The starting design is an antibody Fv modelled against the death domain of rat tumor necrosis factor receptor superfamily member 6 (Fas), where it sits over a loop and the neighbouring helices.

Target: NKYIWRTAEKMKICDAKKFARQHKIPESKIDEIEHNSPQDAAEQKIQLLQCWYQSHGKTGACQALIQGLRKANRCDIAEEIQAMV

Starting design: VH: EVQLQESGPSLVKPSQTLSLTCSVTGDSVALHSLSWIRKFPGNKLEYMGYINFFFFTGYHPSLKSRISITRDTSKNQHYLQLSSVTTEDTATYYCANLARSYWGEGTLVTVSA VL: DIVLTQSPATLSVTPGDSVSLSCRASQSVDDVLHWYQQKSHESPRLLIKYASELVSGIPSRFSGSGSGTDFTLSINSVETEDFGMYFCQQTERLLRTFGGGTKLEIK

This is the structural model for those sequences.
């Protein structure tokens, strides 16, 4: 949970959507999250990451998060999360 | 129509725990996340924290050691607890769904001996 | 923390005047900046979302502009019901923050 918080703290909303799309989160789900929190970009980021976490599961989630951040061109955040491990 | 209503004591003594309830009525997305915001004398607003549909919580760093936000889905209620209060915690407290801009009426809590 | 600095702190005007309220962020929030009105004894009311999107039901005399760090709320021809407090808010960061407010009062 602290890793999701720290990741969302540093992401822009566009980064969070890119991360979600790269992990096969359906566009319909991304749209649903935006619709449910239309003015709260911070909550949208949290829900996108939580949606990913629920589909991935607990095993190896932190390393998968780090790898996904690198794939989304946010190696800076990935290294910060890695340092917290 | 969504309505949010804060309730709880209006006077709390220093060092006690402030406990407030937010009751949500109406069908809604408002139950997906709820924030607590307070307005100090002097009209400054402070975002205190929130809880979302998945029970994820996020708190203002200055309050993190003293704050707890919880929810009871069977009662459509959310709760704020702020421990070890001082006179500096005197404020009007609001519950709100910031995602859709639904706000409660606010309740004034005065902390004094 | 992103600090939102609103100016002026108080703006005294006559109904019919046009005014602009400033909000400056200590770091970029892109366009994720919202404007609220709060009248005495009322809850905050959302006026503008995402810097410039007028909320349904808000009079067209309200408008917003800006991005990044500099934002403006404009009220064209102030009406008597417009007096009160105005706050900006960012929701780009997890720690959502509010500006210190601008009081719009009758001259």

All structures and binding effects here are computed, and only experiments could confirm them. Binder residues carry HC (heavy chain) or LC (light chain), and unprefixed residues are the target's. Numbering is sequential along each chain.

LC H34, LC L46, LC Y50 and LC T91 gather around Q39 in the target loop, while LC R96 forms a salt bridge with D40. On the following helix, E43 takes hydrogen bonds from HC Y50 and HC N52. HC F56 and LC L94 cover a hydrophobic patch at W5 and I46. Each mutant is made from the working design, the best so far, and compared with it.

## Mutant 1: HC 33, HC 99 and LC 92

With S to P at HC position 33, A to G at HC 99 and E to D at LC 92, predicted affinity increases. The proline rests against E43, which serine only grazed. Glycine gives up alanine's contact with S37 for a backbone hydrogen bond to Q39, and the shorter acid moves its salt bridge from K45 to K12. Their contributions cannot be separated, and all three enter the working design.

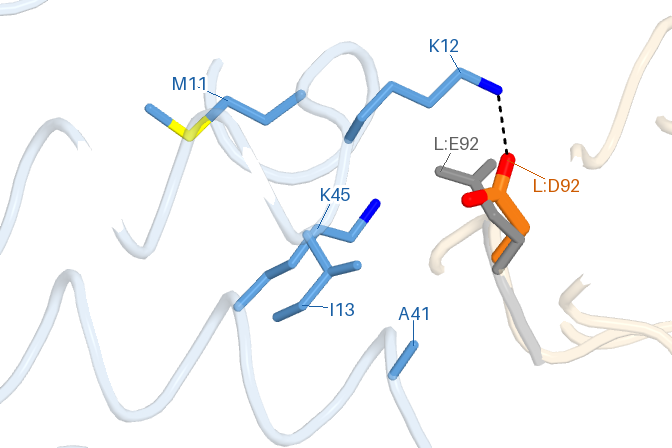
E to D at LC 92, with the old side chain gray, the new one orange and target residues, including K12 and K45, blue. The close-ups each come from a single predicted structure, whose polar contacts are dashed; the text goes by what most predictions agree on, which may be fewer bonds.

## Mutant 2: HC 99

G to H at HC position 99 gives a far poorer predicted binder. Glycine bonded to the Q39 backbone, whereas the mutant cannot be placed reliably on the target. A ring may be too bulky where CDR-H3 approaches so closely.

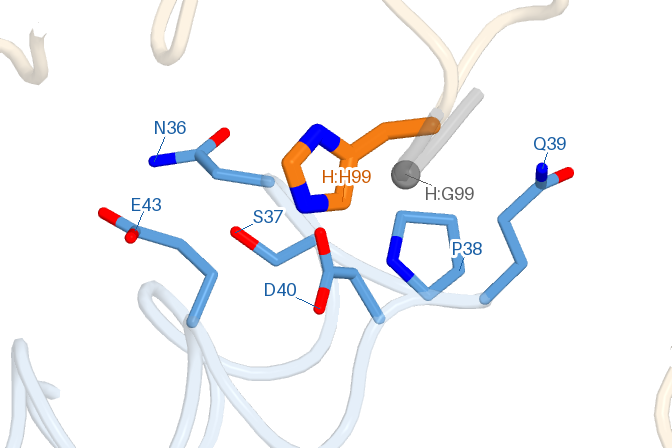
G to H at HC 99, beside target S37, Q39 and D40.

## Mutant 3: HC 98

L to I at HC position 98 leaves the ranking essentially unchanged. Leucine only brushed Q39 and D40; isoleucine lies against D40 and bonds to Q39 through its backbone. HC R100 meanwhile shifts its hydrogen bond from H35 to N36. The rearrangement brings no clear gain and is set aside.

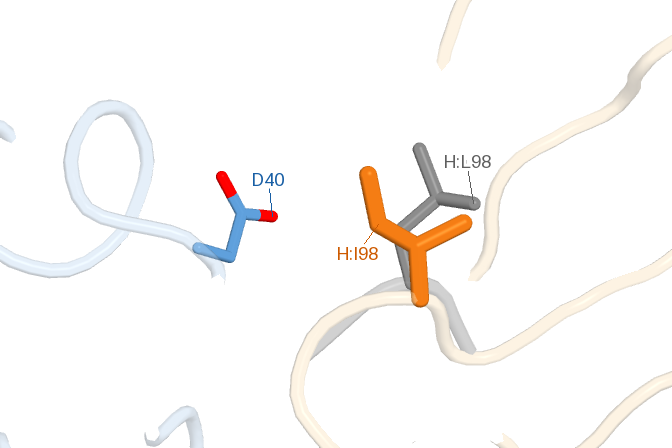
L to I at HC 98, beside target D40.

## Mutant 4: HC 33, LC 30 and LC 91

Combining P to N at HC position 33, D to Q at LC 30 and T to F at LC 91 sharply decreases predicted affinity. The original residues touched E43, paired with K12 and bonded to the backbone around Q39, respectively. No dependable pose emerges, so crowding by phenylalanine is only one possible cause.

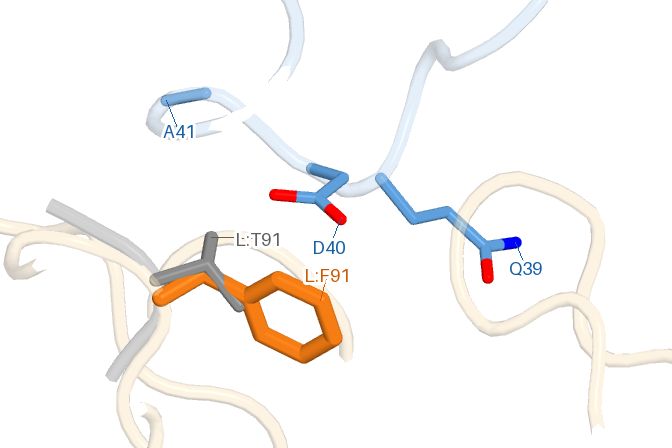
T to F at LC 91, with target Q39, D40 and A41.

## Mutant 5: HC 50, 99 and 101

The mutant carrying Y to P at HC position 50, G to D at HC 99 and S to V at HC 101 ranks far lower. Its placement is uncertain. Proline removes the hydroxyl that could bond to E43, and aspartate may bring negative charge too near D40, but neither explanation is tested separately.

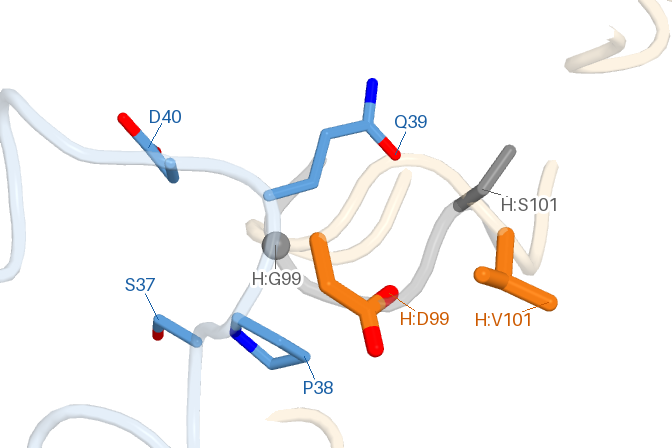
G to D at HC 99 and S to V at HC 101, laid onto the earlier design's pose beside target S37 to D40.

## Mutant 6: HC 53 and 98

F to P at HC position 53, together with L to I at HC 98, comes out ahead in the prediction. Proline lightly touches E43 and Q47, where phenylalanine had no lasting contact, and HC F54 shifts from Q54 to Q47. Isoleucine again engages Q39 and D40. Since it was neutral alone, the gain probably comes from proline shaping CDR-H2, or from the combination. Both substitutions are kept.

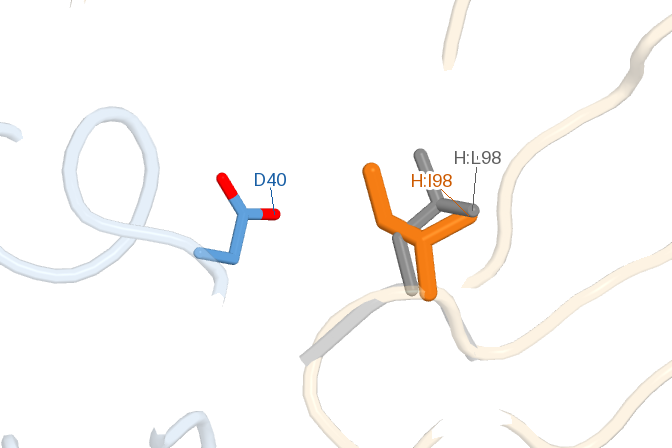
L to I at HC 98, next to target D40.

## Mutant 7: HC 100

After R to K at HC position 100, predicted affinity holds about steady. Arginine's hydrogen bonds to the backbone of H35 and N36 give way to simple contact with N36, suggesting that they add little. The working design retains arginine.

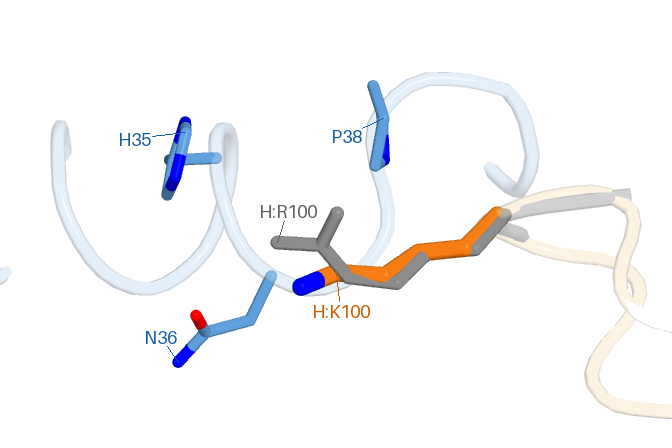
R to K at HC 100, with target H35, N36 and P38.

## Mutant 8: HC 54

F to Y at HC position 54 ranks about level. Either ring lies against Q47 and Q50, and the added hydroxyl finds no evident partner. Phenylalanine stays.

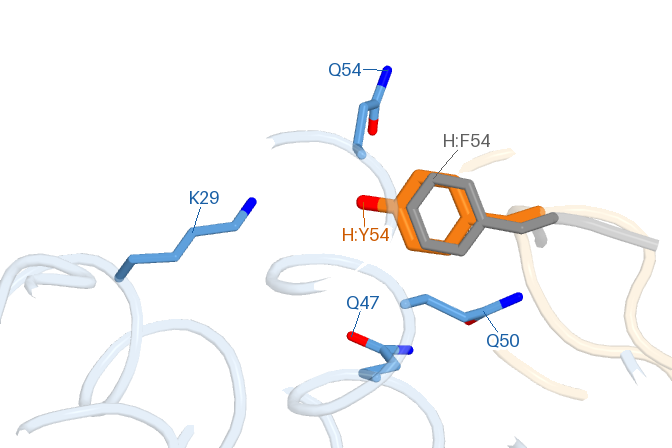
F to Y at HC 54, near target Q47, Q50 and Q54.

## Mutant 9: HC 101 and LC 96

With S to I at HC position 101 and R to M at LC 96, the Fv is predicted to bind far worse. Isoleucine gains contact with Q39, but neutral methionine cannot replace arginine's salt bridge to D40, and the bridge from LC D92 to K12 also disappears. Leaving D40 without its countercharge is a likely cause, although the isoleucine may contribute.

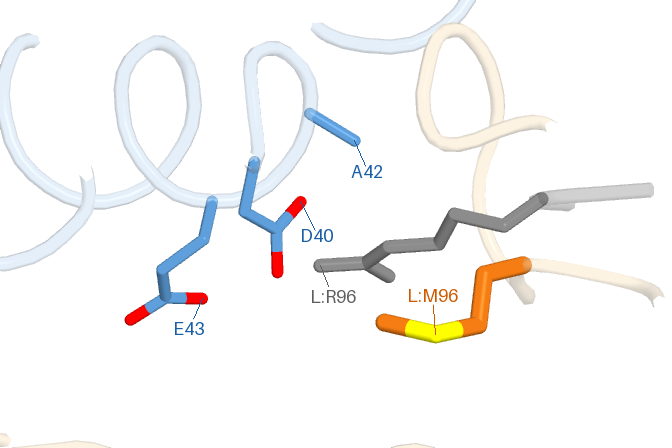
R to M at LC 96, with target D40, A42 and E43.

## Mutant 10: HC 100 and LC 30

Pairing R to K at HC position 100 with D to G at LC 30 makes little difference to predicted affinity. Lysine again touches N36, while glycine gives up the salt bridge to K12. That bridge seems dispensable, perhaps because LC D92 also pairs with K12. Neither substitution is adopted.

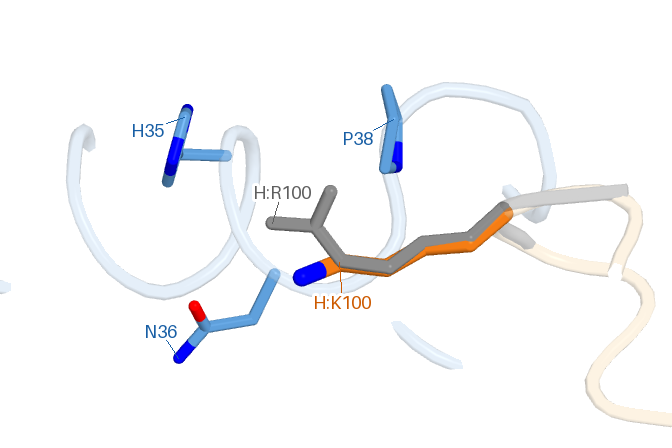
R to K at HC 100, near target H35, N36 and P38.

## Mutant 11: HC 54, LC 50 and LC 93

F to L at HC position 54, Y to R at LC 50 and R to K at LC 93 together roughly tie with the working design. Leucine keeps contact with Q50. Arginine at LC 50 loses most of tyrosine's hold on P38 and Q39, while lysine at LC 93 avoids a close approach to the like-charged K12. Losses and gains may cancel, and none is carried forward.

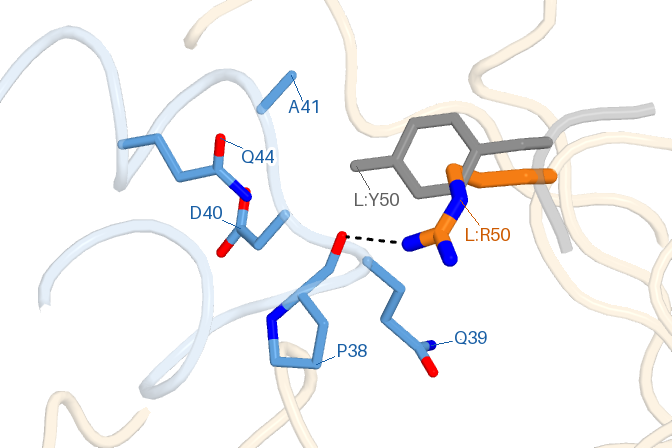
Y to R at LC 50, beside target P38 and Q39.

## Mutant 12: HC 99 and LC 94

Predicted affinity decreases with G to S at HC position 99 and L to Y at LC 94. Serine preserves the backbone bond to Q39 and also bonds to D40, though its neighbours lose contacts. Tyrosine leaves the W5 and I46 patch that leucine covered and lies against R6 and E9. Lost hydrophobic packing is a plausible cause, but serine cannot be excluded.

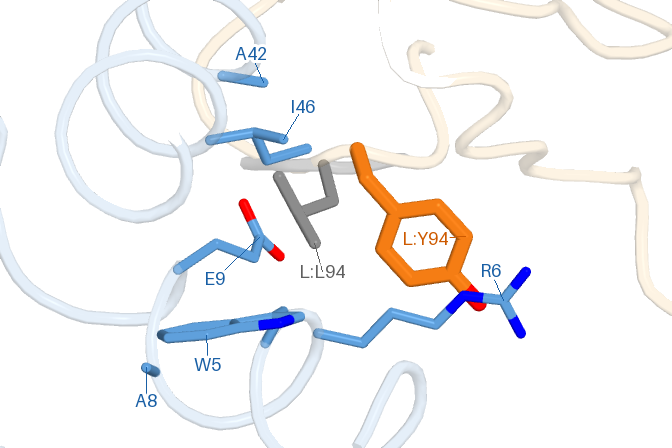
L to Y at LC 94, among target W5, R6, E9 and I46.

## Mutant 13: HC 55

F to G at HC position 55 is predicted to bind about equally well. Neither residue keeps a contact with the target, so the ring appears unnecessary for recognition. The working design is unchanged.

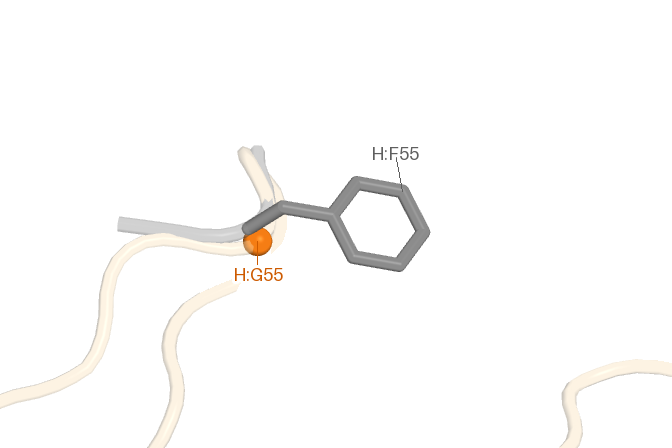
F to G at HC 55, with no target residue near enough to draw.

## Mutant 14: LC 91

T to Y at LC position 91 comes out far behind in the prediction. Tyrosine touches Q39 and D40, and its backbone bonds to A41 and A42, but threonine's side-chain hydrogen bonds to the Q39 and A41 backbone are lost. The site apparently suits a hydroxyl held close to the main chain, a geometry that tyrosine cannot offer.

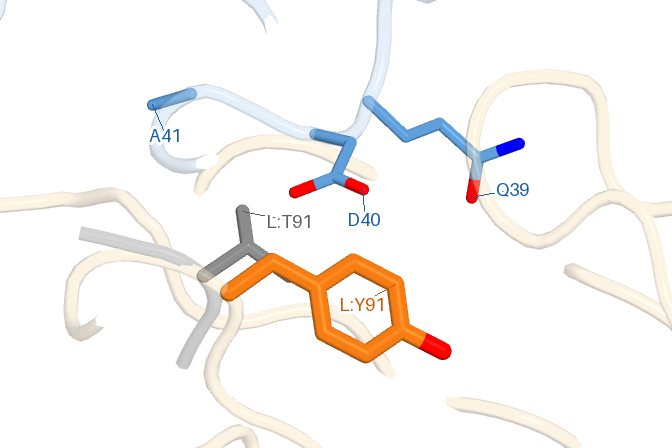
T to Y at LC 91, with target Q39, D40 and A41.

## Mutant 15: HC 58

G to F at HC position 58 gives a better predicted binder. Glycine only grazed W5, phenylalanine makes no persistent target contact, and LC L94 and LC R96 lose some packing. The contacts do not explain the gain. The substitution joins the working design.

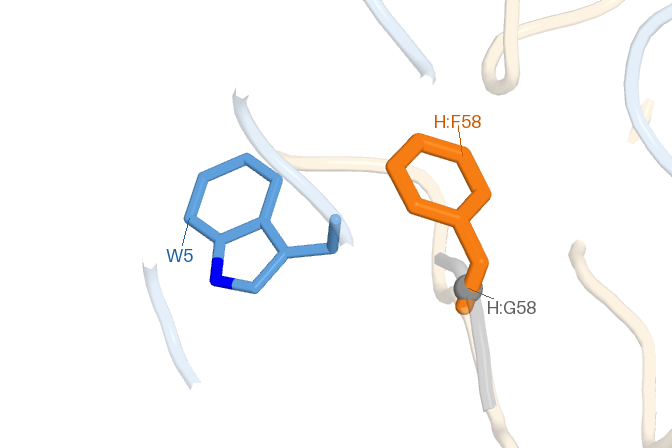
G to F at HC 58, near target W5.

## What the predictions favor

Mutant 15 is the best design overall and ranks far higher than the start, with moderate confidence in its predicted interface. It carries HC P33, HC P53, HC F58, HC I98, HC G99 and LC D92.

Final design: VH: EVQLQESGPSLVKPSQTLSLTCSVTGDSVALHPLSWIRKFPGNKLEYMGYINPFFFTFYHPSLKSRISITRDTSKNQHYLQLSSVTTEDTATYYCANIGRSYWGEGTLVTVSA VL: DIVLTQSPATLSVTPGDSVSLSCRASQSVDDVLHWYQQKSHESPRLLIKYASELVSGIPSRFSGSGSGTDFTLSINSVETEDFGMYFCQQTDRLLRTFGGGTKLEIK

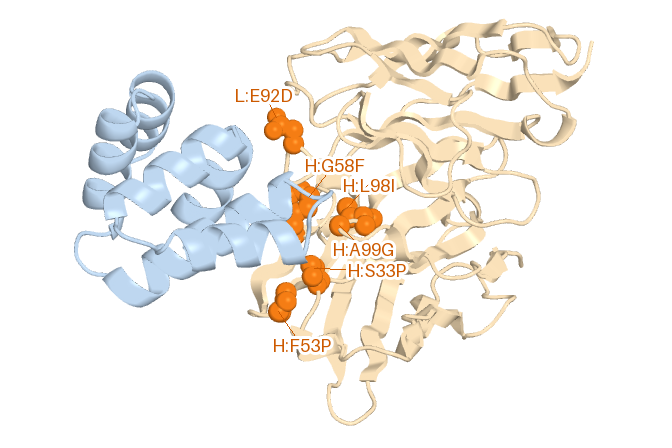
The whole final complex, with the target pale blue, the binder pale orange and side chains that differ from the start as orange spheres.

The predictions favor a close fit to the target segment from Q39 to A42: a short hydroxyl-bearing side chain at LC 91, a very small residue at HC 99 and, probably, a positive charge at LC 96 facing D40. Around this centre, the best design has hydrogen-bonding side chains at HC 50 and HC 52 for E43, an acid at LC 92 for K12 and K45, and hydrophobic cover for W5 and I46 from HC F56 and LC L94. Phenylalanine at HC 58 is favored, and prolines at HC 33 and HC 53 belong to favorable combinations.

HC 54, HC 55, HC 100 and LC 30 tolerate the substitutions tried. The clearest thing to avoid is a bulky ring at HC 99 or LC 91. Combined substitutions also caution, less firmly, against removing the charge at LC 96 or placing tyrosine at LC 94.